Student: What surface of the target, a BON domain-containing protein, does this nanobody cover?

The target: MADETGRLAGIVSRSDLLKPFLRRDSAIRDEIAHDVLVGTMRLAPDAISVSVAEGVVNLTGHVDERADIPVIVRLCRWVDGVVALHESINYTYDNLALDVEQPR

The starting nanobody: QVQLVESGGGLVQAGDSLRLACAASGITSSIYIMGWFRQAPGKEREYIARIFMFIPRAYYADSVKGRYTISRDNAKNTAYLQMNSLKPEDTANYYCAAVDLFSSSSVEGEFDYWGQGTQVTVSS

Co-folded model of the target and the binder:
Amino acid sequence: MADETGRLAGIVSRSDLLKPFLRRDSAIRDEIAHDVLVGTMRLAPDAISVSVAEGVVNLTGHVDERADIPVIVRLCRWVDGVVALHESINYTYDNLALDVEQPR
Amino acid sequence: QVQLVESGGGLVQAGDSLRLACAASGITSSIYIMGWFRQAPGKEREYIARIFMFIPRAYYADSVKGRYTISRDNAKNTAYLQMNSLKPEDTANYYCAAVDLFSSSSVEGEFDYWGQGTQVTVSS
């Protein structure tokens, strides 16, 4: 149960710690940009800017349909390594969900 | 509402392979992740693997990386877990789980639906 091995991972040089995080962050960014945004959501490659730092994802840009924003966010949250996600995505058409109970 | 049914468990010998299946039924169009967990007697439930239903990505816990492969068949709404080089310590009840795209209270890592489990026993 209590896995203290993570706390006892041993002494790692500062550069060794940064290398895995940097490579993992770029992998997270690439998966989001390529697989989620372009591959699944069919967005133009430059519609949404993706930045990742220590697993924190920031999405900024524009989509046509407001209803796509929650889908993008939920898909991105389940990409391995994502610790937190912030979005500042604008939209052209307000088609968020069936009912306007929660207008934006 | 979604129902998950695991199958493919059984008794095998160390070094053998086994393939588990998890069939999803009901309103499955919003299921976007399926995953596998296991629980050995007296232990906490352990995450094993997950796969996106709409993205060609699968992720694995370190404990099974290299030995297990998760895959999917979207036409059948089914996820599979291929387990190779089985060890006695892989003996456990194996549970399928799924995440709904529209869950309003879902926390990252929290699965919405669970199967009943299928027993895998690996003898030495």
């Amino acid at each position: 149960m209590a896995d203290e091995t993570g706390r006892l991972a041993g002494i790692v040089s500062r550069s060794d710690l940064l290398k895995p995080f940097l490579r993992r962050d770029s992998a997270i960014r690439d998966e989001i940009a390529h697989d989620v945004l372009v591959g699944t959501m069919r967005l133009a490659p430059d519609a949404i800017s993706v930045s990742v730092a220590e697993g924190v994802v920031n999405l900024t840009g524009h989509v046509d349909e407001r209803a796509d924003i929650p889908v993008i966010v939920r898909l991105c949250r389940w990409v391995d390594g994502v610790v937190a996600l912030h979005e500042s995505i604008n939209y052209t058409y307000d088609n968020l969900a069936l009912d306007v109970e929660q207008p934006r | 509402q979604v129902q998950l049914v695991e199958s493919g468990g059984g008794l095998v010998q160390a070094g053998d392979s086994l393939r588990l299946a998890c069939a999803a039924s009901g309103i499955t169009s919003s299921i976007y992740i399926m995953g596998w967990f296991r629980q050995a007697p007296g232990k906490e439930r352990e995450y094993i693997a997950r796969i996106f239903m709409f993205i060609p990505r699968a992720y694995y816990a370190d404990s099974v990386k290299g030995r297990y492969t998760i895959s999917r068949d979207n036409a059948k709404n089914t996820a599979y877990l291929q387990m190779n080089s089985l060890k006695p310590e892989d003996t456990a009840n194996y549970y399928c789980a799924a995440v709904d795209l529209f869950s309003s209270s879902s926390v990252e890592g929290e699965f919405d639906y669970w199967g009943q489990g299928t027993q895998v026993t690996v003898s030495s």

Tutor: Mainly two helices and an adjoining loop. Target Trp78 sits in the middle beside hydrophobic Leu75 and Val79. The binder's CDR2 loop faces acidic Glu31, Asp35 and Asp80 on the target, while CDR3 meets target Arg74. All structures and outcomes here are computed, not measured. Numbering is sequential along each chain, not an antibody scheme. Each candidate makes replacements in the baseline, the best binder so far.

Student: Should Y32F+F52V+S106A+F111Y be avoided?

Tutor: Not necessarily; it's predicted to be neutral, so the baseline stays. In CDR1, Phe32 loses the hydrogen bond to target Trp78 but still packs there, while CDR2's smaller Val52 loses steady contact. The binder shifts and its Asp112 pairs with target Arg74, perhaps compensating.

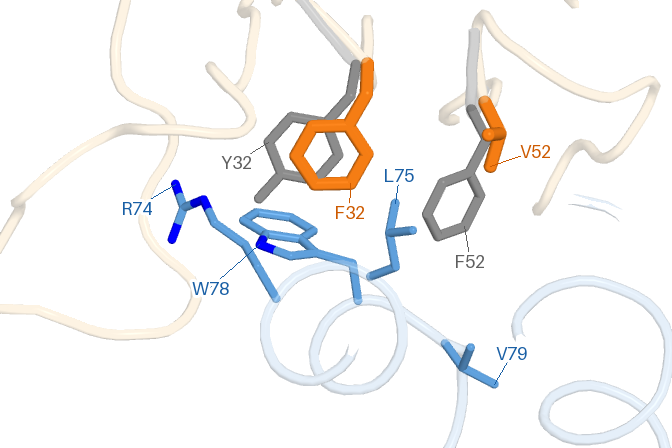
Y32F and F52V near target Leu75 and Trp78, with old side chains gray, new ones orange and target residues blue. Here and below, any dashes link polar atoms that lie close in one sampled model; the text follows the consensus of the predictions, so the two can differ.

Student: What does Y32H+F52D+Y59D+V107A do to affinity?

Tutor: It's predicted to reduce it. No reliable placement emerges, so contacts can't explain why. Plausibly, two new CDR2 aspartates sacrifice aromatic packing and repel the target's acidic patch.

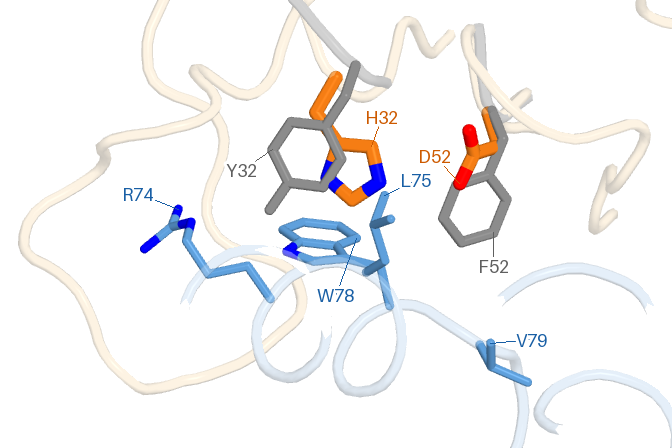
Y32H and F52D laid onto the earlier pose, near target Leu75, Trp78 and Val79.

Student: True or false: S103P+F111Y would outperform the baseline.

Tutor: False, the two are predicted to tie. In CDR3, Pro103 trades a backbone hydrogen bond to target Arg74 for packing against it, and Tyr111 rests on target Trp78 as phenylalanine does.

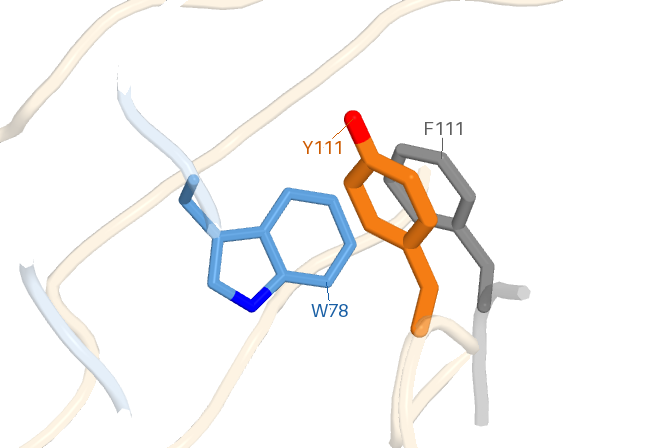
F111Y beside target Trp78.

Student: Describe how S103P+G109D binds compared with the baseline.

Tutor: About as tightly, by prediction. CDR3's Asp109 forms salt bridges with target Arg14 and Arg77, yet the candidate gains nothing clear. Exposed charge pairs often barely repay the cost of shedding water.

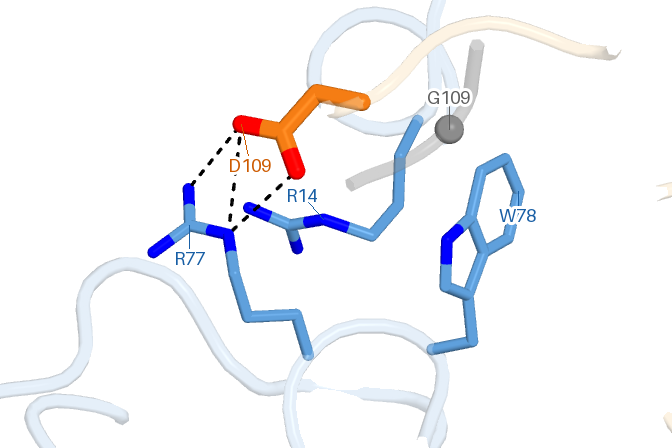
G109D near target Arg14 and Arg77, with the old binder laid onto the new pose.

Student: Does Y32I+I55Y hurt binding?

Tutor: No, it greatly helps predicted binding and becomes the baseline. Where binder Ile55 meets only target Asp35, Tyr55 lies against target Glu31, Asp35 and Val36 and hydrogen-bonds to Glu31. Neighboring Phe54 gains target Thr40. Binder Ile32 keeps target Leu75 but lets go of Trp78. Tyrosine's broad ring and hydroxyl seem suited to this acidic helix, though the two replacements aren't separated.

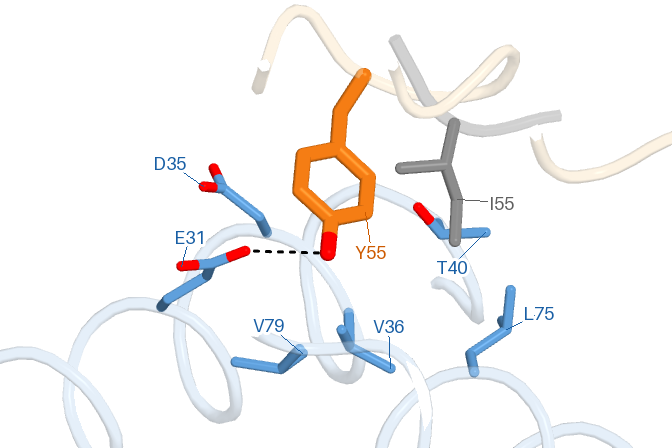
I55Y beside target Glu31, Asp35 and Val36.

Student: Should F52Y+V99S be avoided?

Tutor: Yes, predicted binding drops. Binder Tyr52 hydrogen-bonds to the target backbone but stops packing against target Val79. CDR3's Ser99 adds hydrogen bonds to target Arg74 and Trp78. Burying two hydroxyls may cost more than those bonds return.

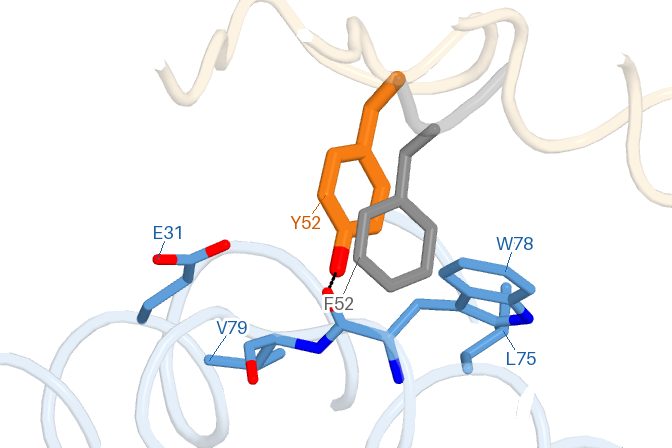
F52Y near target Trp78 and Val79.

Student: What does R50F+F52W+F54G+V107I do to affinity?

Tutor: It sharply reduces predicted affinity. Losing CDR2's Arg50 removes a salt bridge to target Asp80 and a hydrogen bond to target Trp78's backbone, and Gly54 hardly reaches target Thr40. Binder Trp52 adds contact with target Leu75, apparently too little to compensate.

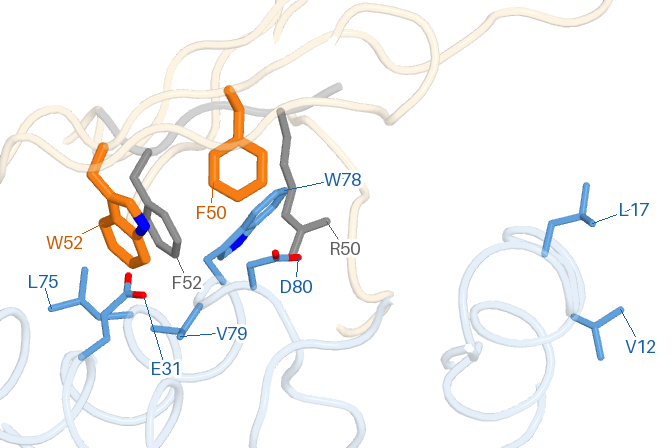
F52W and R50F near target Leu75, Trp78 and Asp80.

Student: True or false: Y55R+S103D would outperform the baseline.

Tutor: False, it's predicted to fall far short. Binder Arg55 pairs with target Asp35 but abandons Glu31 and Val36, and binder Phe54 leaves target Thr40. Binder Asp103 gains a backbone hydrogen bond to target Arg74. Complementary charge seems a poor substitute for tyrosine's fit.

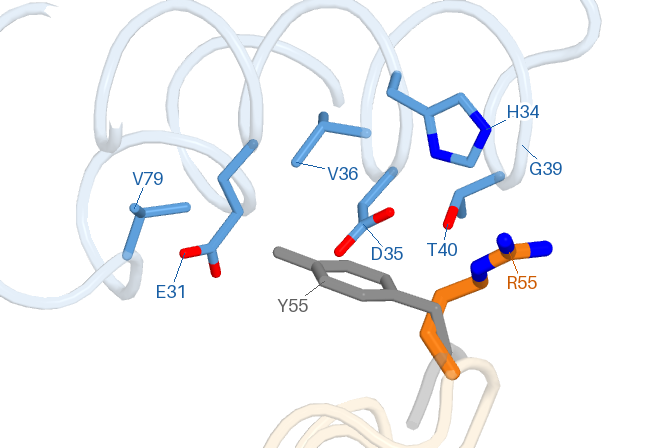
Y55R beside target Glu31, Asp35 and Val36.

Student: Describe how L101N+E108M binds compared with the baseline.

Tutor: Far more weakly, as modeled. In CDR3, polar Asn101 keeps the backbone hydrogen bond to target Arg74 but loses leucine's packing against Val71. That hydrophobic loss may outweigh binder Met108's new contacts with target Arg77, Val82 and Val83.

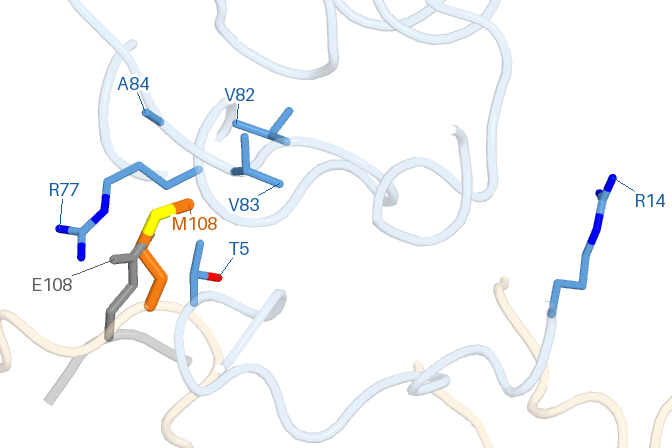
E108M near target Arg77, Val82 and Val83.

Student: Does V107L+E110W hurt binding?

Tutor: Yes, predicted binding suffers. Both new CDR3 side chains only graze the target, and packing against target Ile11 fades. The binder shifts, and its Leu101 loses the hydrogen bond to target Arg74. The added bulk apparently finds nowhere to settle.

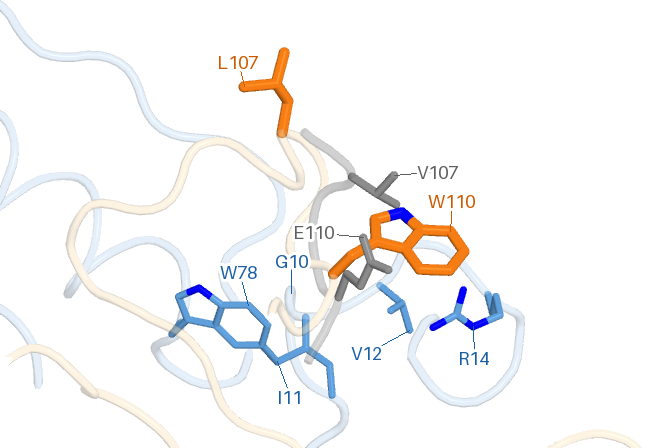
E110W and V107L near target Ile11 and Trp78.

Student: Should G109D+F111Y be avoided?

Tutor: No, it boosts predicted binding and becomes the baseline. Binder Asp109 turns glycine's glancing contacts into a salt bridge with target Arg77. Binder Tyr111 loses a backbone hydrogen bond to target Gly10 but packs against Arg14 as well as Trp78. Both replacements appear in earlier ties, so the benefit may depend on their pairing or background.

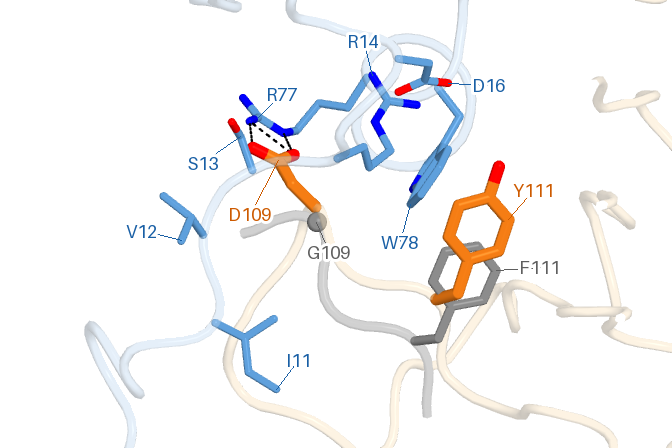
G109D and F111Y near target Arg14, Arg77 and Trp78.

Student: What does F54R+V99Y do to affinity?

Tutor: It's expected to reduce it greatly. Binder Arg54 retains target Thr40 but loses phenylalanine's contact with Leu75. Binder Tyr99 reaches target Arg74, while binder Asp100 and Asp112 lose their bonds to that arginine, suggesting that the larger ring disrupts the arrangement.

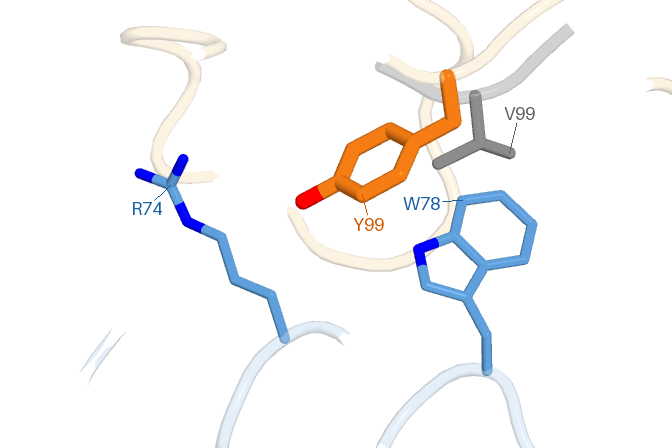
V99Y beside target Arg74 and Trp78.

Student: True or false: S103P+S106G would outperform the baseline.

Tutor: False, the prediction is a tie, so neither is kept. Binder Pro103 packs against target Arg74, which serine only brushes, and position 106 makes no lasting contact either way.

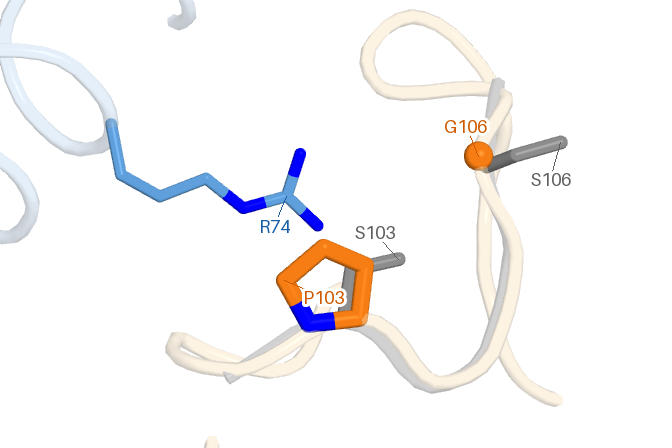
S103P and S106G with target Arg74, the old binder laid onto the new pose.

Student: Describe how F52G+S103P+S106G+D109W binds compared with the baseline.

Tutor: More tightly, by prediction, and all four carry forward. Binder Trp109 gives up the salt bridge but spreads across target Arg77, Trp78, Val82 and Val83, hydrogen-bonding to Arg77's backbone. Binder Gly52 relinquishes target Trp78 and Val79, while binder Ile32 picks up Trp78. Since S103P+S106G alone ties, the gain probably involves D109W, F52G or both.

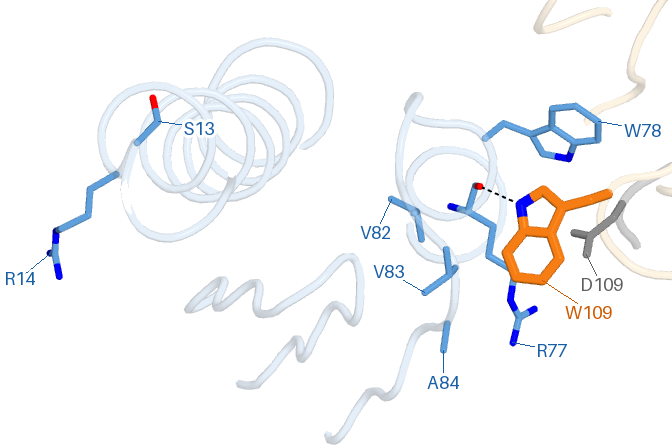
D109W against target Arg77, Trp78, Val82 and Val83.

Student: Does D100W+L101F+E108N+D112H hurt binding?

Tutor: Yes, severely, in the prediction. The candidate has no dependable modeled position, so any explanation is tentative. It removes three CDR3 acids that engage target Arg74 or Arg77 in the baseline, and enlarges the side chain facing target Val71.

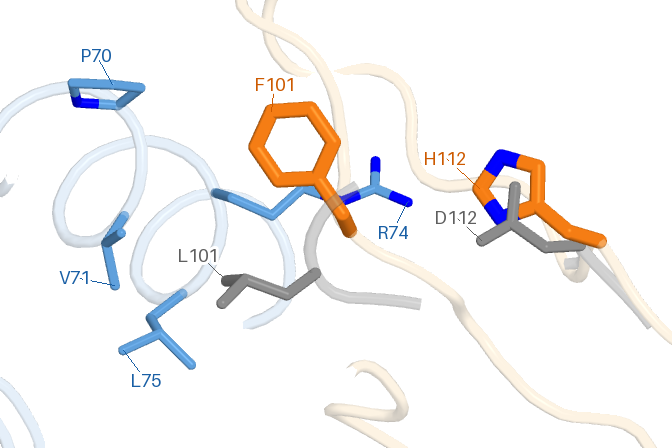
L101F and D112H laid onto the earlier pose, near target Val71 and Arg74.

Student: Should Y59I+E110N be avoided?

Tutor: Not necessarily; it's computed to be neutral, and the baseline stays. Binder Ile59 keeps target Asp80 but loses Glu31, and binder Arg50 loses its salt bridge. New packing between binder Leu101 and target Leu75 may offset that. Position 110 remains peripheral.

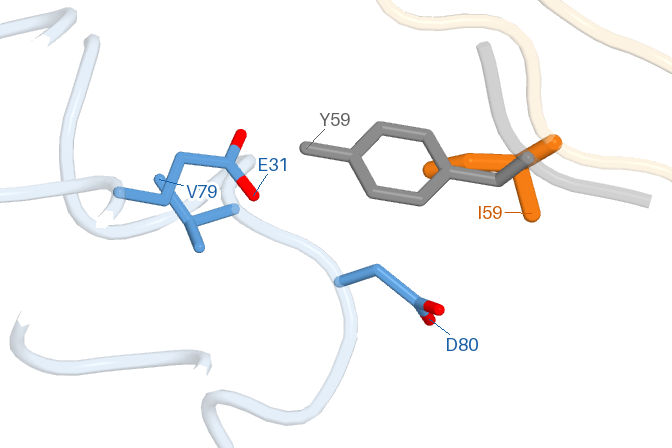
Y59I near target Glu31, Val79 and Asp80.

Student: What does F54S+D100Q do to affinity?

Tutor: It lowers predicted affinity. The binder's small, polar Ser54 scarcely reaches target Thr40 and Leu75, and its Ile32 and Trp109 slip off target Trp78. Binder Gln100 preserves the backbone hydrogen bond to target Arg74, so lost packing seems the likelier cause.

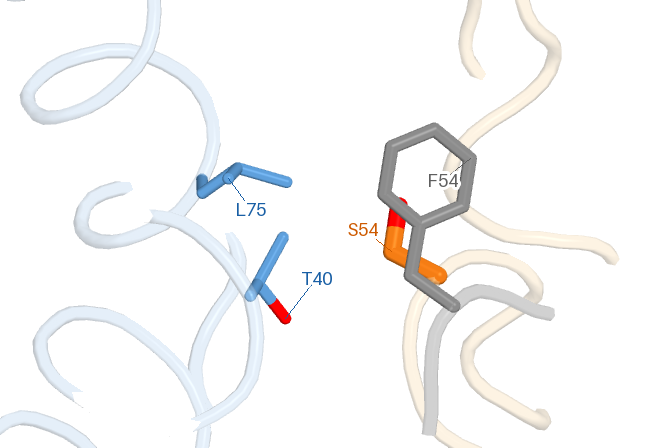
F54S beside target Thr40 and Leu75.

Student: True or false: I33V+R57G would outperform the baseline.

Tutor: False, it's predicted to underperform badly. CDR1's Val33 still meets target Trp78, but CDR2's Gly57 forfeits salt bridges to target Glu31 and Asp35. The binder shifts, and its Tyr55 and Trp109 lose hydrogen bonds, hinting that arginine steadies the wider interface.

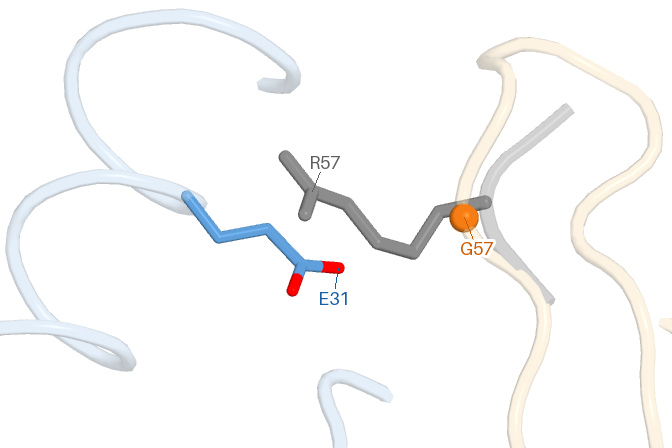
R57G near target Glu31, with the old binder laid onto the new pose.

Student: Describe how L101I+Y111A binds compared with the baseline.

Tutor: Much more weakly, as modeled. Binder Ile101 holds target Val71 but loses Arg74, while binder Ala111 and Trp109 both cease packing against target Trp78. Leucine's shape, tyrosine's ring or both may matter.

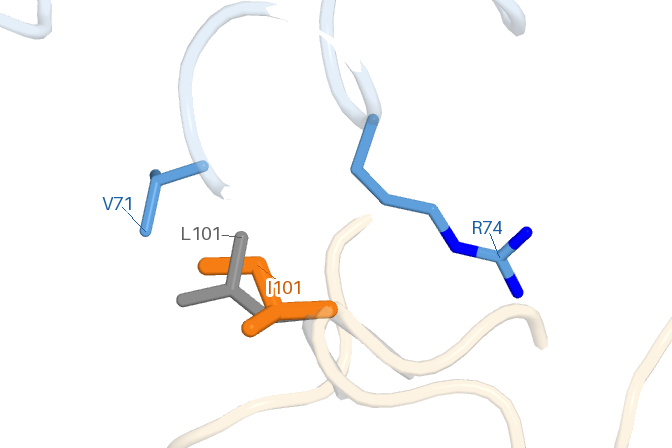
L101I near target Val71 and Arg74, with the old binder laid onto the new pose.

Student: Which design is best overall?

Tutor: The one carrying Y32I+F52G+I55Y+S103P+S106G+G109W+F111Y. It has a confidently modeled interface and is predicted to bind far better than the start.

Its sequence: QVQLVESGGGLVQAGDSLRLACAASGITSSIIIMGWFRQAPGKEREYIARIGMFYPRAYYADSVKGRYTISRDNAKNTAYLQMNSLKPEDTANYYCAAVDLFPSSGVEWEYDYWGQGTQVTVSS

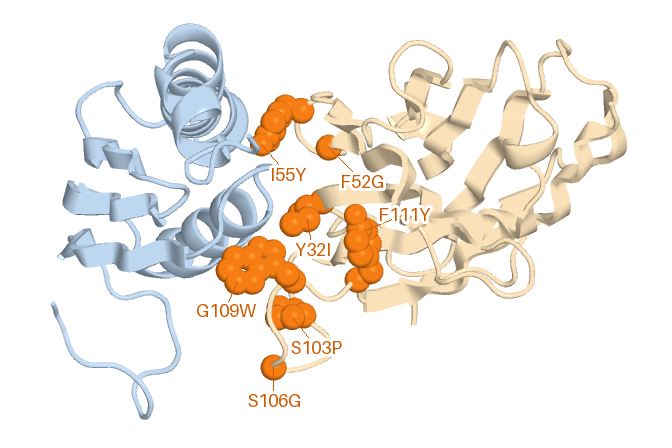
The final complex, target pale blue and binder pale orange, with side chains that differ from the start as orange spheres.

Student: So what does this target want from a binder?

Tutor: Grouped replacements leave individual roles uncertain, but the predictions favor hydrophobic cover for target Trp78: binder Ile32, Ile33 and Val99, with an aromatic ring at 111 and Trp109 extending toward target Val82 and Val83.

In CDR2, they favor Arg50 and Arg57 facing the target's acids, Tyr55 along the acidic helix, and Phe54 against target Thr40 and Leu75. In CDR3, they favor Leu101 on target Val71, with Glu108 and Asp112 opposite the target's arginines.

Binder positions 52, 59, 103 and 106 tolerate some changes. The predictions disfavor stripping CDR2's arginines or adding acids there, trading hydrophobic packing for polar groups at 54, 99 or 101, and adding bulk that finds no surface to rest on.